Antibody variants against a DUF6922 domain-containing protein

The target is a bacterial DUF6922 domain-containing protein, whose residues are written without a prefix: MSNRKVPLPELLRPLFWDTDFDHLRIPDHKQYIIERVLEYGDDEAVRWLWHTFGPSAIADVVRRSRAISPNTANLWALVLSIPREDIRCFSRHFRTTSKSF

The starting antibody Fv, numbered sequentially along its heavy (H:) and light (L:) chains: VH: EVKLEESGGGLVQPGGSMKLSCVASGFPFGFARMNWVRQSPEKGLEWVAEIFIKRNNYGTHYAESVKGRFTISRDDSKSSVYLQMNNLRPEDTGIYYCTRDDLDALYYWGQGTLVTVSA VL: DIVLTQSPASLAVSLGQRATISCRASESVEDYGYTDLNWFQQKPGQPPKLLIYSASVLASGVPARFSGSGSGTDFSLNIHPMEEDDIAMYFCQQSFSDPFTFGGGTKLEIK

Co-folded model of the target and the binder:
């Protein structure tokens, strides 16, 4: 069984307006795809994401991503039960004196 | 076509100040994370600073060597990113590149602007 | 900070042969098989140009004779066949951990 590179479904095209969508592949761009869908995706895109990668892979991106917004990180930390101290995004975007979520 | 064009470099004495500009075109600038990277013969390529987008509250990060002296900023209405450099040191000498993040990589680079800090 | 050590510092390769450049990270730059290790080419008087990102993914417009491989801490850039256009400096770079860091570079020449 080969480890094939799978293109993205067309329903996702509107989410990748600033890059070459037709060259995105699973698994090559996994982190980038997950970040973009979490940040900008609708219910259909999120459902696709969950079925394609699963909650564990999504949680790892939420923990490690430097790029997702604090609002997105907070939402998905609640959904996936991720402690705030595990999320890289919060350490990069919040100081001890900044407002809390 | 993505274009990044730096300006503002030149000769400055130690302790001086300088502001670099980078004008961008060919992409939706307000959705792009932007960086400054510098290069010198002595230290090679060094990441200097990054600035995030509005959704990330325009968060900024700096290399330890420039914290407190350098300030990255952006003006989305002018498609521009800036680097204010204060209290310059000889080790800040180098070519300063403006870069645009795409696909979670430093994908697009300008031609660079030379900063020389010399007595 | 993650230190990236490139080897060799300089390499001369005959036209048509294979050039291999190594990058070793002081700690892993990989999580769940997704790797934040990139390769850049820089020709004299030009800015760096992205060749490879995520260890093995070719950037747009980069010829298929370039390839990247490796995992964890050990990575390689391969150029086969070597062409005159490939005379340049080559740098690895990681975005896995803050701050981003670059390797010291490898100078590639025609033998």
């Amino acid at each position: 069984m080969s480890n094939r590179k799978v293109p993205l479904p067309e329903l996702l095209r509107p989410l990748f307006w600033d890059t070459d969508f037709d060259h995105l592949r699973i698994p090559d761009h996994k982190q980038y795809i997950i970040e973009r869908v979490l940040e900008y995706g609708d219910d259909e895109a999120v459902r696709w994401l969950w079925h394609t990668f699963g909650p564990s892979a999504i949680a790892d991106v939420v923990r490690r991503s430097r790029a997702i917004s604090p609002n997105t990180a907070n939402l998905w930390a609640l959904v996936l039960s991720i402690p705030r101290e595990d999320i890289r995004c919060f350490s990069r975007h919040f100081r001890t004196t900044s407002k809390s979520f | 076509e993505v274009k990044l064009e730096e300006s503002g470099g030149g000769l400055v004495q130690p302790g001086g100040s300088m502001k670099l500009s980078c004008v961008a075109s060919g992409f939706p600038f307000g959705f792009a994370r932007m960086n400054w990277v510098r290069q010198s013969p002595e230290k090679g390529l060094e990441w200097v600073a990054e600035i995030f987008i509005k959704r990330n509250n325009y968060g900024t990060h700096y290399a330890e060597s420039v914290k407190g002296r350098f300030t990255i900023s952006r003006d989305d209405s002018k498609s521009s990113v800036y680097l204010q450099m204060n209290n310059l040191r000889p080790e800040d000498t180098g070519i300063y590149y403006c870069t645009r993040d795409d696909l979670d990589a430093l994908y697009y680079w300008g031609q660079g602007t030379l900063v020389t800090v010399s007595a | 900070d993650i230190v990236l050590t490139q080897s060799p510092a300089s390499l001369a390769v005959s036209l048509g042969q294979r050039a291999t450049i190594s990058c070793r990270a002081s700690e892993s730059v990989e999580d769940y098989g997704y790797t934040d290790l990139n390769w850049f080419q820089q020709k004299p008087g030009q800015p760096p140009k992205l060749l490879i990102y995520s260890a093995s993914v070719l950037a747009s417009g980069v010829p298929a004779r370039f390839s990247g491989s490796g995992s964890g801490t050990d990575f390689s850039l391969n150029i086969h066949p070597m062409e005159e256009d490939d005379i340049a400096m080559y740098f690895c770079q990681q975005s896995f951990s803050d701050p981003f860091t670059f390797g010291g570079g490898t100078k590639l020449e025609i033998k």

Every complex here is a computed model, and every binding outcome is a prediction rather than a measurement.

1. In the starting design, H:R100 hydrogen-bonds to the backbone of D18, and its CDR-H3 neighbour H:L103 rests against T19 and Y32. Is binding to the target enhanced by the H:R100Q, H:L103M variant? No, predicted binding is greatly diminished, and the starting design remains the running best. The variant cannot be placed reliably on the target. Glutamine gives up arginine's reach and charge near an acidic residue, and methionine replaces a branched shape with a flexible one; either could be responsible.

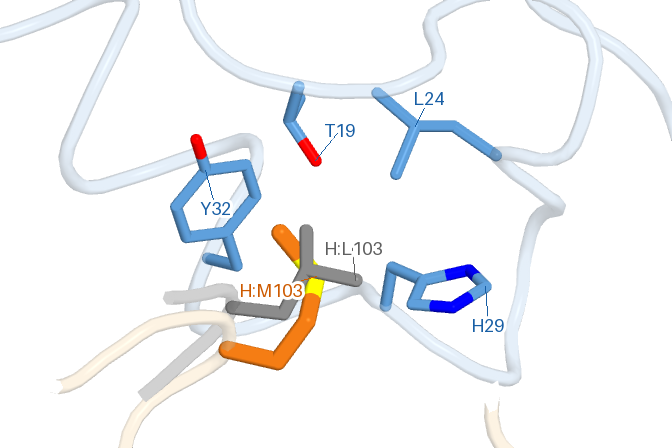
H:L103M near T19, L24, H29 and Y32, with the variant laid onto the earlier pose; close-ups show the old side chain in gray, the new one in orange and target residues in blue. Throughout, dashed lines are the polar contacts of just the one model drawn; the text goes by what most predictions agree on, which may be fewer bonds.

2. The framework residue L:Y53 lies against H29 and hydrogen-bonds to it, while L:S97 in CDR-L3 only grazes R88. What does combining L:Y53S and L:S97W do to affinity? It lowers predicted affinity sharply, so both changes are dropped. No trustworthy binding mode emerges. Serine is probably too short to replace the tyrosine, and tryptophan may crowd the region by R88, but the effects cannot be separated.

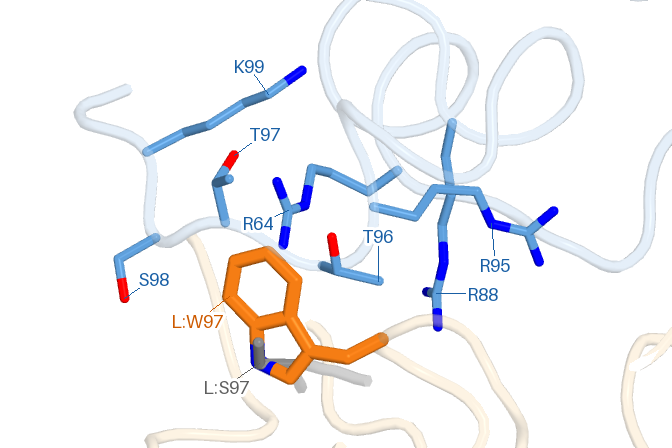
L:S97W with target residues including R64, R88 and R95.

3. In CDR-L3, L:D98 forms salt bridges with R88 and R92, and L:F100 sits against R66. L:D98G with L:F100M: keep or toss, binding-wise? Toss; modelled binding is far worse, and the complex has no dependable arrangement. Glycine removes a negative charge from an arginine-rich patch, and methionine removes a flat ring suited to lying along an arginine. Both are plausible costs.

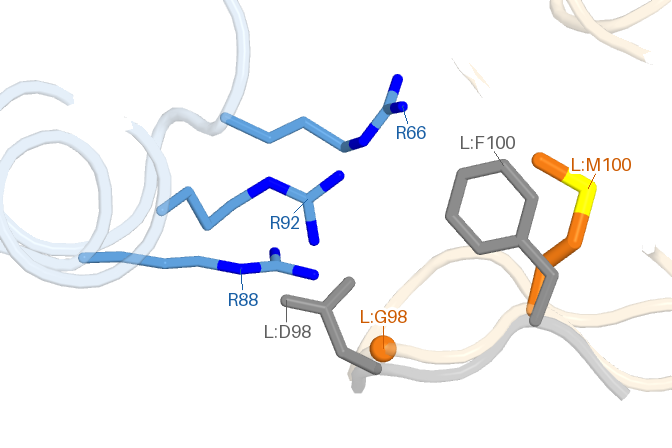
L:D98G and L:F100M near R66, R88 and R92, with the variant laid onto the earlier pose.

4. H:N56 in CDR-H2 hydrogen-bonds to the backbone of I68, and L:D98 pairs with R88 and R92. How does H:N56S with L:D98T rate for affinity: positive, negative or null? Strongly negative, by prediction, so the starting design stays. The binder's placement is again uncertain. Threonine, like glycine, cannot form salt bridges, which suggests that the charge at L:98 matters, although each substitution there comes with a second change.

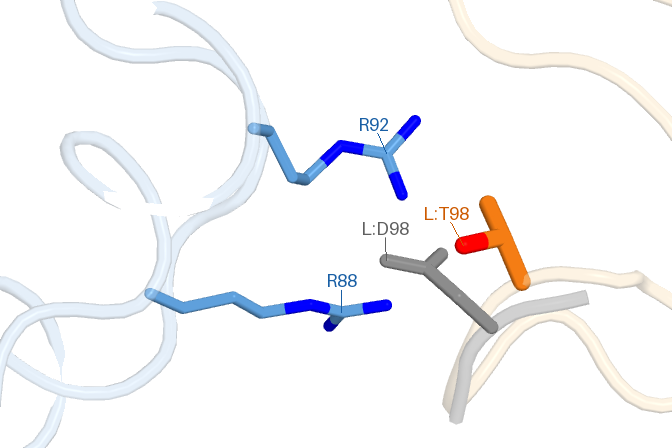
L:D98T near R88 and R92, with the variant laid onto the earlier pose.

5. L:F100W alone enlarges the aromatic ring that meets R66. Would you expect it to destabilise the complex? Yes, the complex is predicted to be much less stable, and phenylalanine is retained. With no reliable model of the bound variant, the cause is unclear, but this site may need a ring of a particular size.

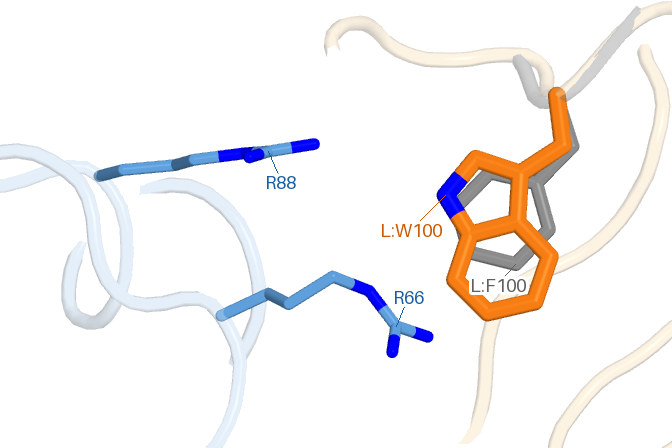
L:F100W near R66 and R88, with the variant laid onto the earlier pose.

6. H:D102 in CDR-H3 hydrogen-bonds to T19. Suppose you need a binder at least as good as the running best: does H:D102H clear that bar? Yes, it surpasses it in predicted binding and becomes the running best. Histidine preserves the hydrogen bond and also lays its ring against T19, although the salt bridge between L:D36 and R64 disappears. The added surface contact probably helps, as may removing a negative charge near D18.

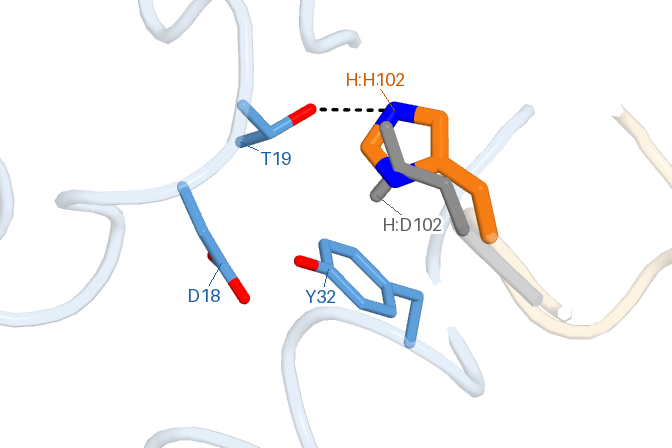
H:D102H with D18, T19 and Y32.

7. H:F31 in CDR-H1 leans on W17. Is binding enhanced by the H:F31V variant? No, predicted binding is essentially unaltered, and the running best keeps phenylalanine. Valine touches both W17 and D18, and H:R100 gains a salt bridge with D18. A smaller hydrophobic side chain appears sufficient here, perhaps helped by that new charge pair.

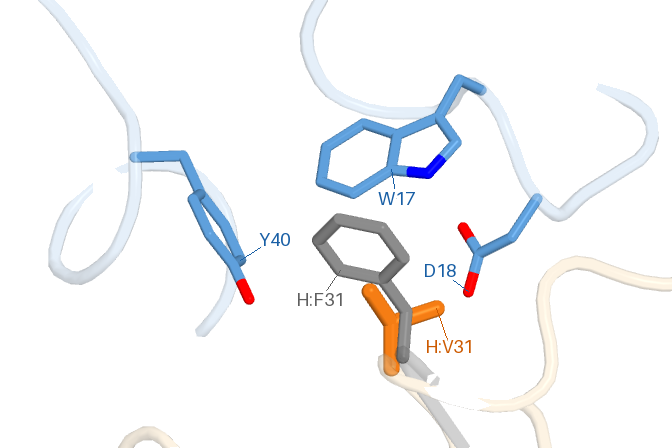
H:F31V with W17, D18 and Y40.

8. Nearby, H:P28 nestles against W17 and D18. What does H:P28I do to affinity? It lowers it in the model and is set aside. Isoleucine only brushes W17, H:R100 loses its bond to the D18 backbone, and L:D31 leaves R64. Proline's compact ring and restricted backbone may hold CDR-H1 in a shape that hydrophobic bulk alone cannot supply.

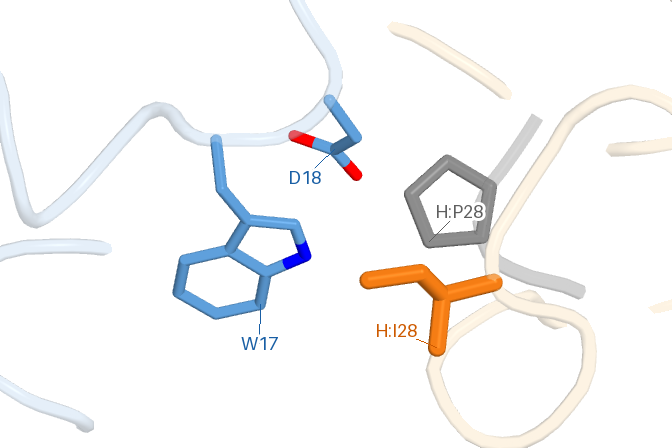
H:P28I with W17 and D18.

9. H:R55 in CDR-H2 forms a salt bridge with E39, hydrogen-bonds to its backbone and lies along Y40. H:L103 now contacts H29 and Y32. H:R55K with H:L103S: keep or toss? Toss; predicted binding worsens greatly, and no convincing complex is found. Lysine retains the charge but lacks arginine's flat group of hydrogen-bond donors, while serine surrenders leucine's hydrophobic surface. Either loss could explain the result.

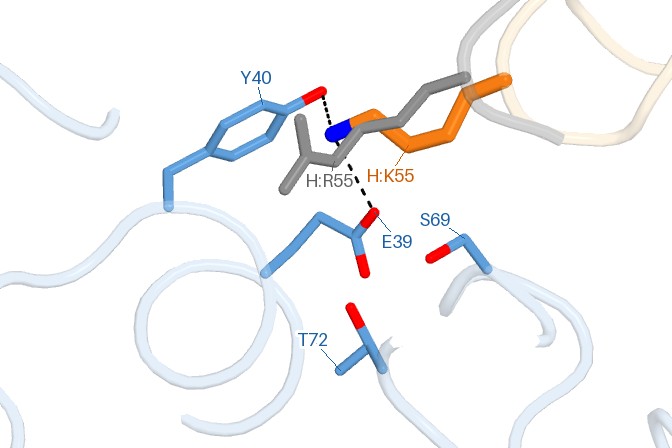
H:R55K with E39, Y40, S69 and T72.

10. H:F52 in CDR-H2 lies against R66, and L:S97 makes only glancing contact with R64 and R88. Is H:F52Y with L:S97H positive, negative or null for affinity? Positive, according to the prediction, and both changes enter the running best. Tyrosine keeps the ring contact and adds hydrogen bonds to R92 and the R66 backbone, whereas histidine merely skims R88. Elsewhere, H:D104 gains a backbone hydrogen bond with R66 and L:D98 settles against R92, while H:H102 loses its bond to T19. The new hydroxyl offers a plausible explanation, but neither change is tested alone.

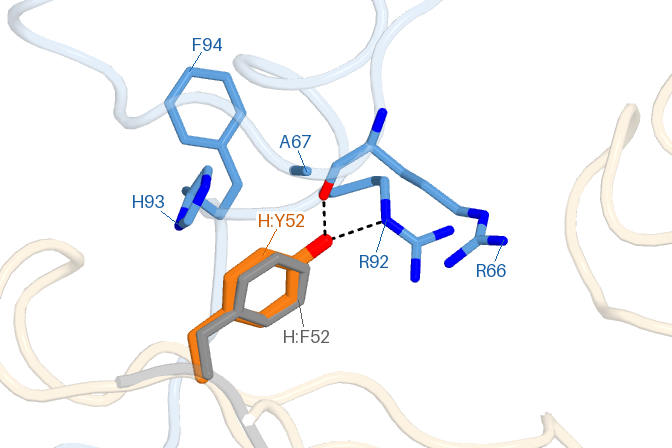
H:F52Y with target residues including R66, R92 and H93.

11. H:D104 in CDR-H3 has that backbone bond with R66 but sits close to E35, which is also negative. L:S54 in CDR-L2 has no lasting target contact. Would you expect H:D104N with L:S54H to destabilise the complex? No, the complex is predicted to be stabilised, and this variant becomes the running best. Asparagine hydrogen-bonds to E35 in place of the R66 bond, histidine lightly touches D28, and H:H102 regains its bond to T19. Replacing a repelling carboxylate with a similarly shaped hydrogen-bond donor probably suits E35, though a contribution from L:H54 cannot be excluded.

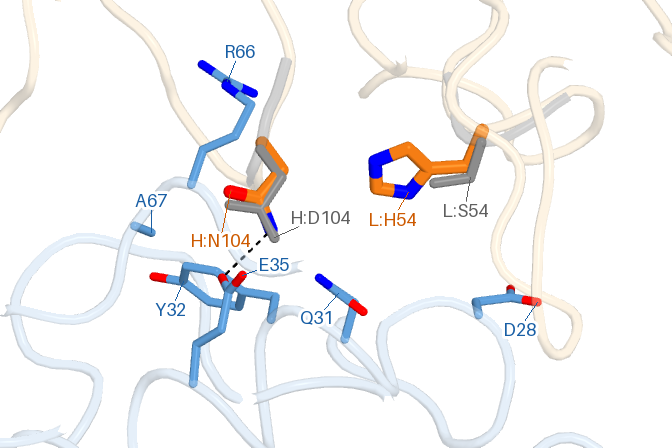
H:D104N and L:S54H with target residues including D28, E35 and R66.

12. H:R100 bonds to the D18 backbone. L:F96 in CDR-L3 rests on R64 and makes backbone hydrogen bonds with R64 and R88. Does H:R100S with L:F96N at least match the running best? No, its predicted binding falls far short, and it is discarded. Serine loses steady contact with the target. Asparagine still hydrogen-bonds to R64 and R88 but lacks the ring contact. H:Y52 also stops lying against R66 and H93, despite new hydrogen bonds from H:Y52 to R66 and H:H61 to R92. Those bonds apparently cannot offset the lost reach and packing, though the blame cannot be divided.

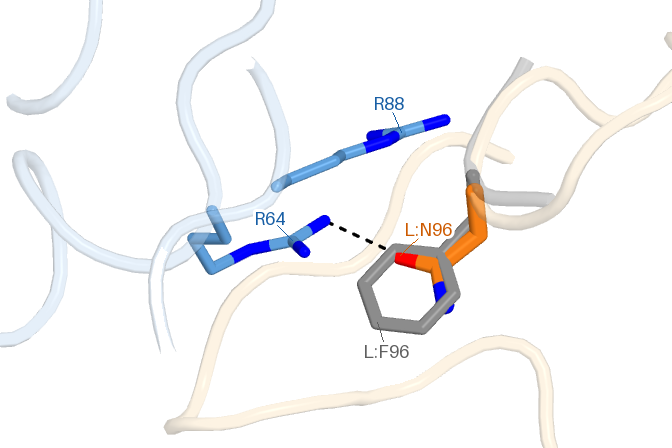
L:F96N with R64 and R88.

13. H:Y58 in CDR-H2 has no persistent target contact, and H:N104 hydrogen-bonds to E35. Is binding enhanced by H:Y58I with H:N104S? No, modelled binding is greatly diminished, and the running best stands. Isoleucine also stays clear of the target, and serine retains the E35 bond. H:L103 leaves H29, L:Y34 meets V61 and R64, and L:D31 approaches the like-charged D60. These shifts do not readily explain so large a drop. Serine may fit less well, or H:Y58 may support the antibody's own loop.

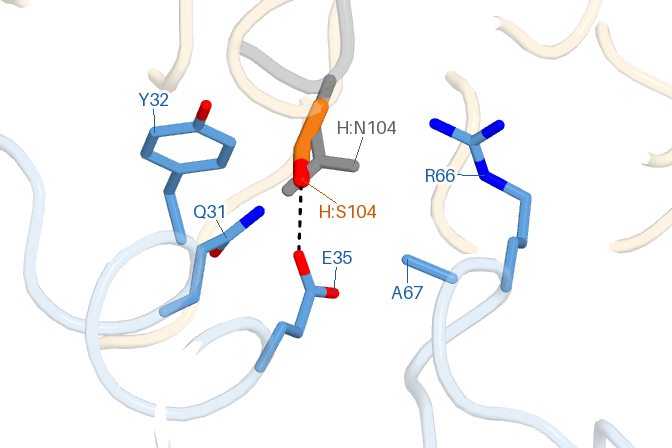
H:N104S with target residues including Y32, E35 and R66.

14. L:F100 still contacts R66, now in a design with several other changes. What does L:F100W do to affinity in this setting? It lowers predicted affinity, less severely than before, and is again dropped. Tryptophan reaches R66 and H:H61 gains a hydrogen bond to R92, but H:Y52 parts from H93, H:N56 from S69, and L:S95 loses a backbone bond with R88. The larger ring seems to preserve its own contact while disturbing others.

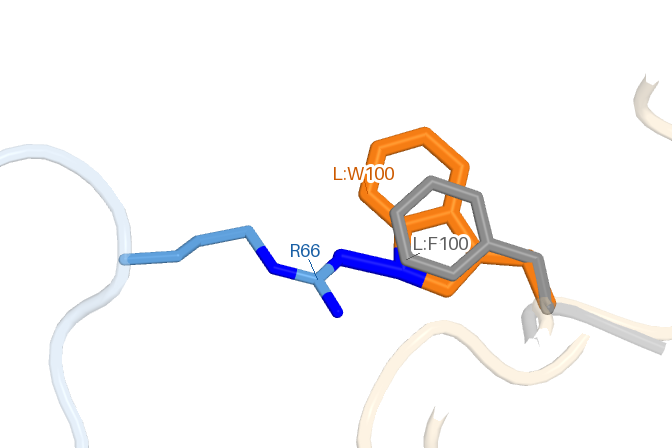
L:F100W with R66.

15. H:N104T alone replaces the amide that bonds to E35 with a branched, hydroxyl-bearing side chain. Keep or toss? Toss; predicted binding is far worse. Threonine makes a backbone hydrogen bond with R66 but none with E35, while H:L103 leaves H29 and L:Y34 meets R64. Being neutral is evidently insufficient. Since the serine variant fares poorly even with an E35 bond, asparagine's length and shape probably matter too.

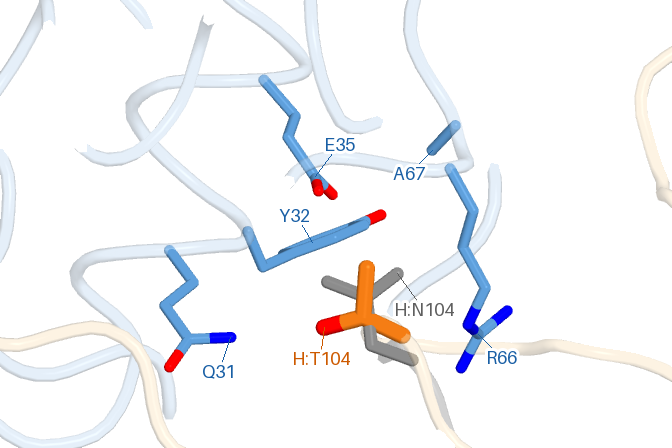
H:N104T with target residues including Y32, E35 and R66.

16. L:V57 in CDR-L2 touches D28. How does L:V57I rate for affinity? Null, most likely: the prediction is about the same, and valine stays. Isoleucine maintains the D28 contact, so its extra carbon appears to add little. H:L103 leaves H29 here too, suggesting that this loss alone does not explain the results at H:104.

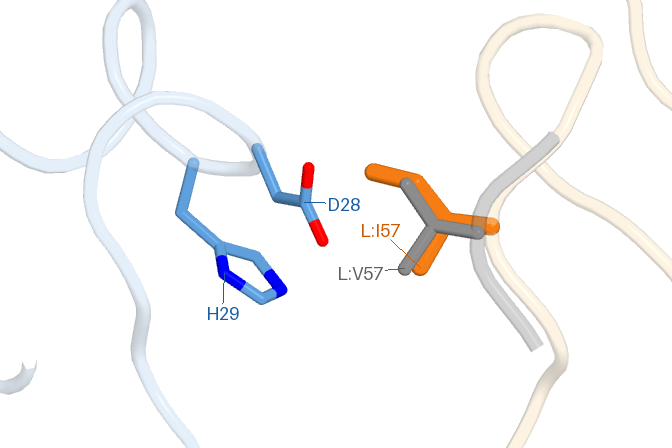
L:V57I with D28 and H29.

17. H:H102 both lies against T19 and hydrogen-bonds to it, while H:L103 contacts H29 and Y32. Would you expect H:H102M with H:L103M to destabilise the complex? Yes, it is predicted to be much less stable, so neither change is kept. H:M102 touches T19 without the hydrogen bond, and H:M103 contacts T19 and Y32. H:N56 leaves S69, while L:D31 and L:Y34 meet R64 and L:D36 gains a salt bridge with R66. Flexible methionines may fit less precisely than the ring and branched chain they replace, but their individual effects remain unknown.

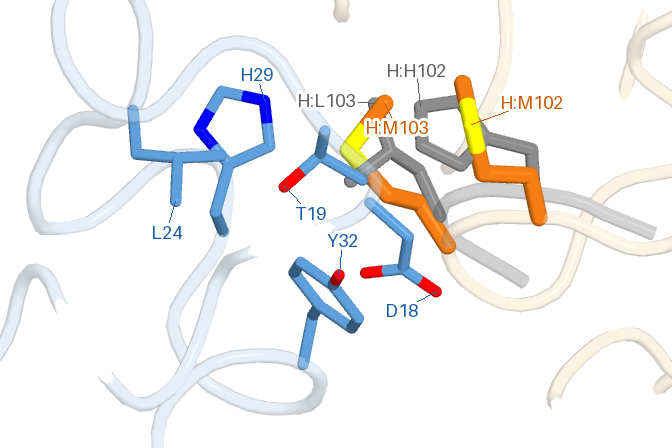
H:H102M and H:L103M with target residues including T19, H29 and Y32.

The best design overall is variant 11, carrying H:F52Y, H:D102H, H:D104N, L:S54H and L:S97H. It has a confidently modelled interface and is predicted to bind far better than the starting design.

Its sequence is: VH: EVKLEESGGGLVQPGGSMKLSCVASGFPFGFARMNWVRQSPEKGLEWVAEIYIKRNNYGTHYAESVKGRFTISRDDSKSSVYLQMNNLRPEDTGIYYCTRDHLNALYYWGQGTLVTVSA VL: DIVLTQSPASLAVSLGQRATISCRASESVEDYGYTDLNWFQQKPGQPPKLLIYHASVLASGVPARFSGSGSGTDFSLNIHPMEEDDIAMYFCQQSFHDPFTFGGGTKLEIK

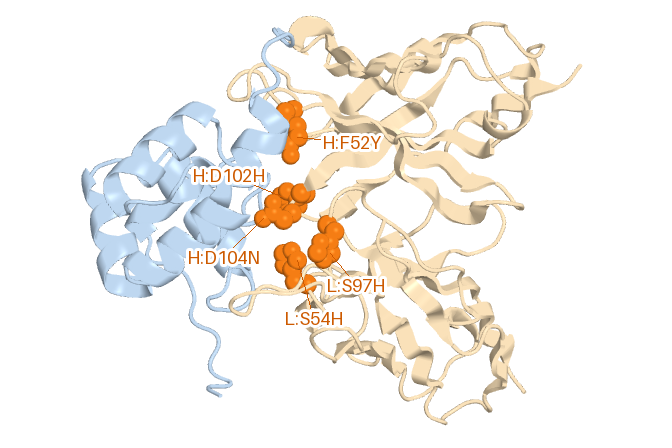
The whole final complex, with the target in pale blue, the binder in pale orange and side chains that differ from the start as orange spheres.

The predictions favor meeting this target's arginines with both acids and aromatic rings. H:E50, H:D101 and L:D98 supply charge partners for the R66, R88 and R92 patch, while H:Y52 and L:F100 lie against R66 and L:F96 against R64. Tyrosine at H:52 adds hydrogen bonds, and phenylalanine is preferred to tryptophan at L:100.

Along the target's more acidic stretches, the models favor hydrogen-bond donors of the right shape: arginine at H:55 for E39, arginine at H:100 for D18, histidine at H:102 for neighbouring T19, and asparagine at H:104 for E35. Proline at H:28 by W17, leucine at H:103 by Y32 and tyrosine at L:53 by H29 complete the fit. Single changes support H:P28, H:H102, H:N104 and L:F100 directly; the other preferences rest on modelled contacts or paired changes.

H:31 and L:57 tolerate the hydrophobic swaps tried, without predicted gain. The predictions argue against placing an acid beside E35, removing the acid at L:98, shortening the contacting arginines, or assuming that a similar side chain will do because it preserves a contact.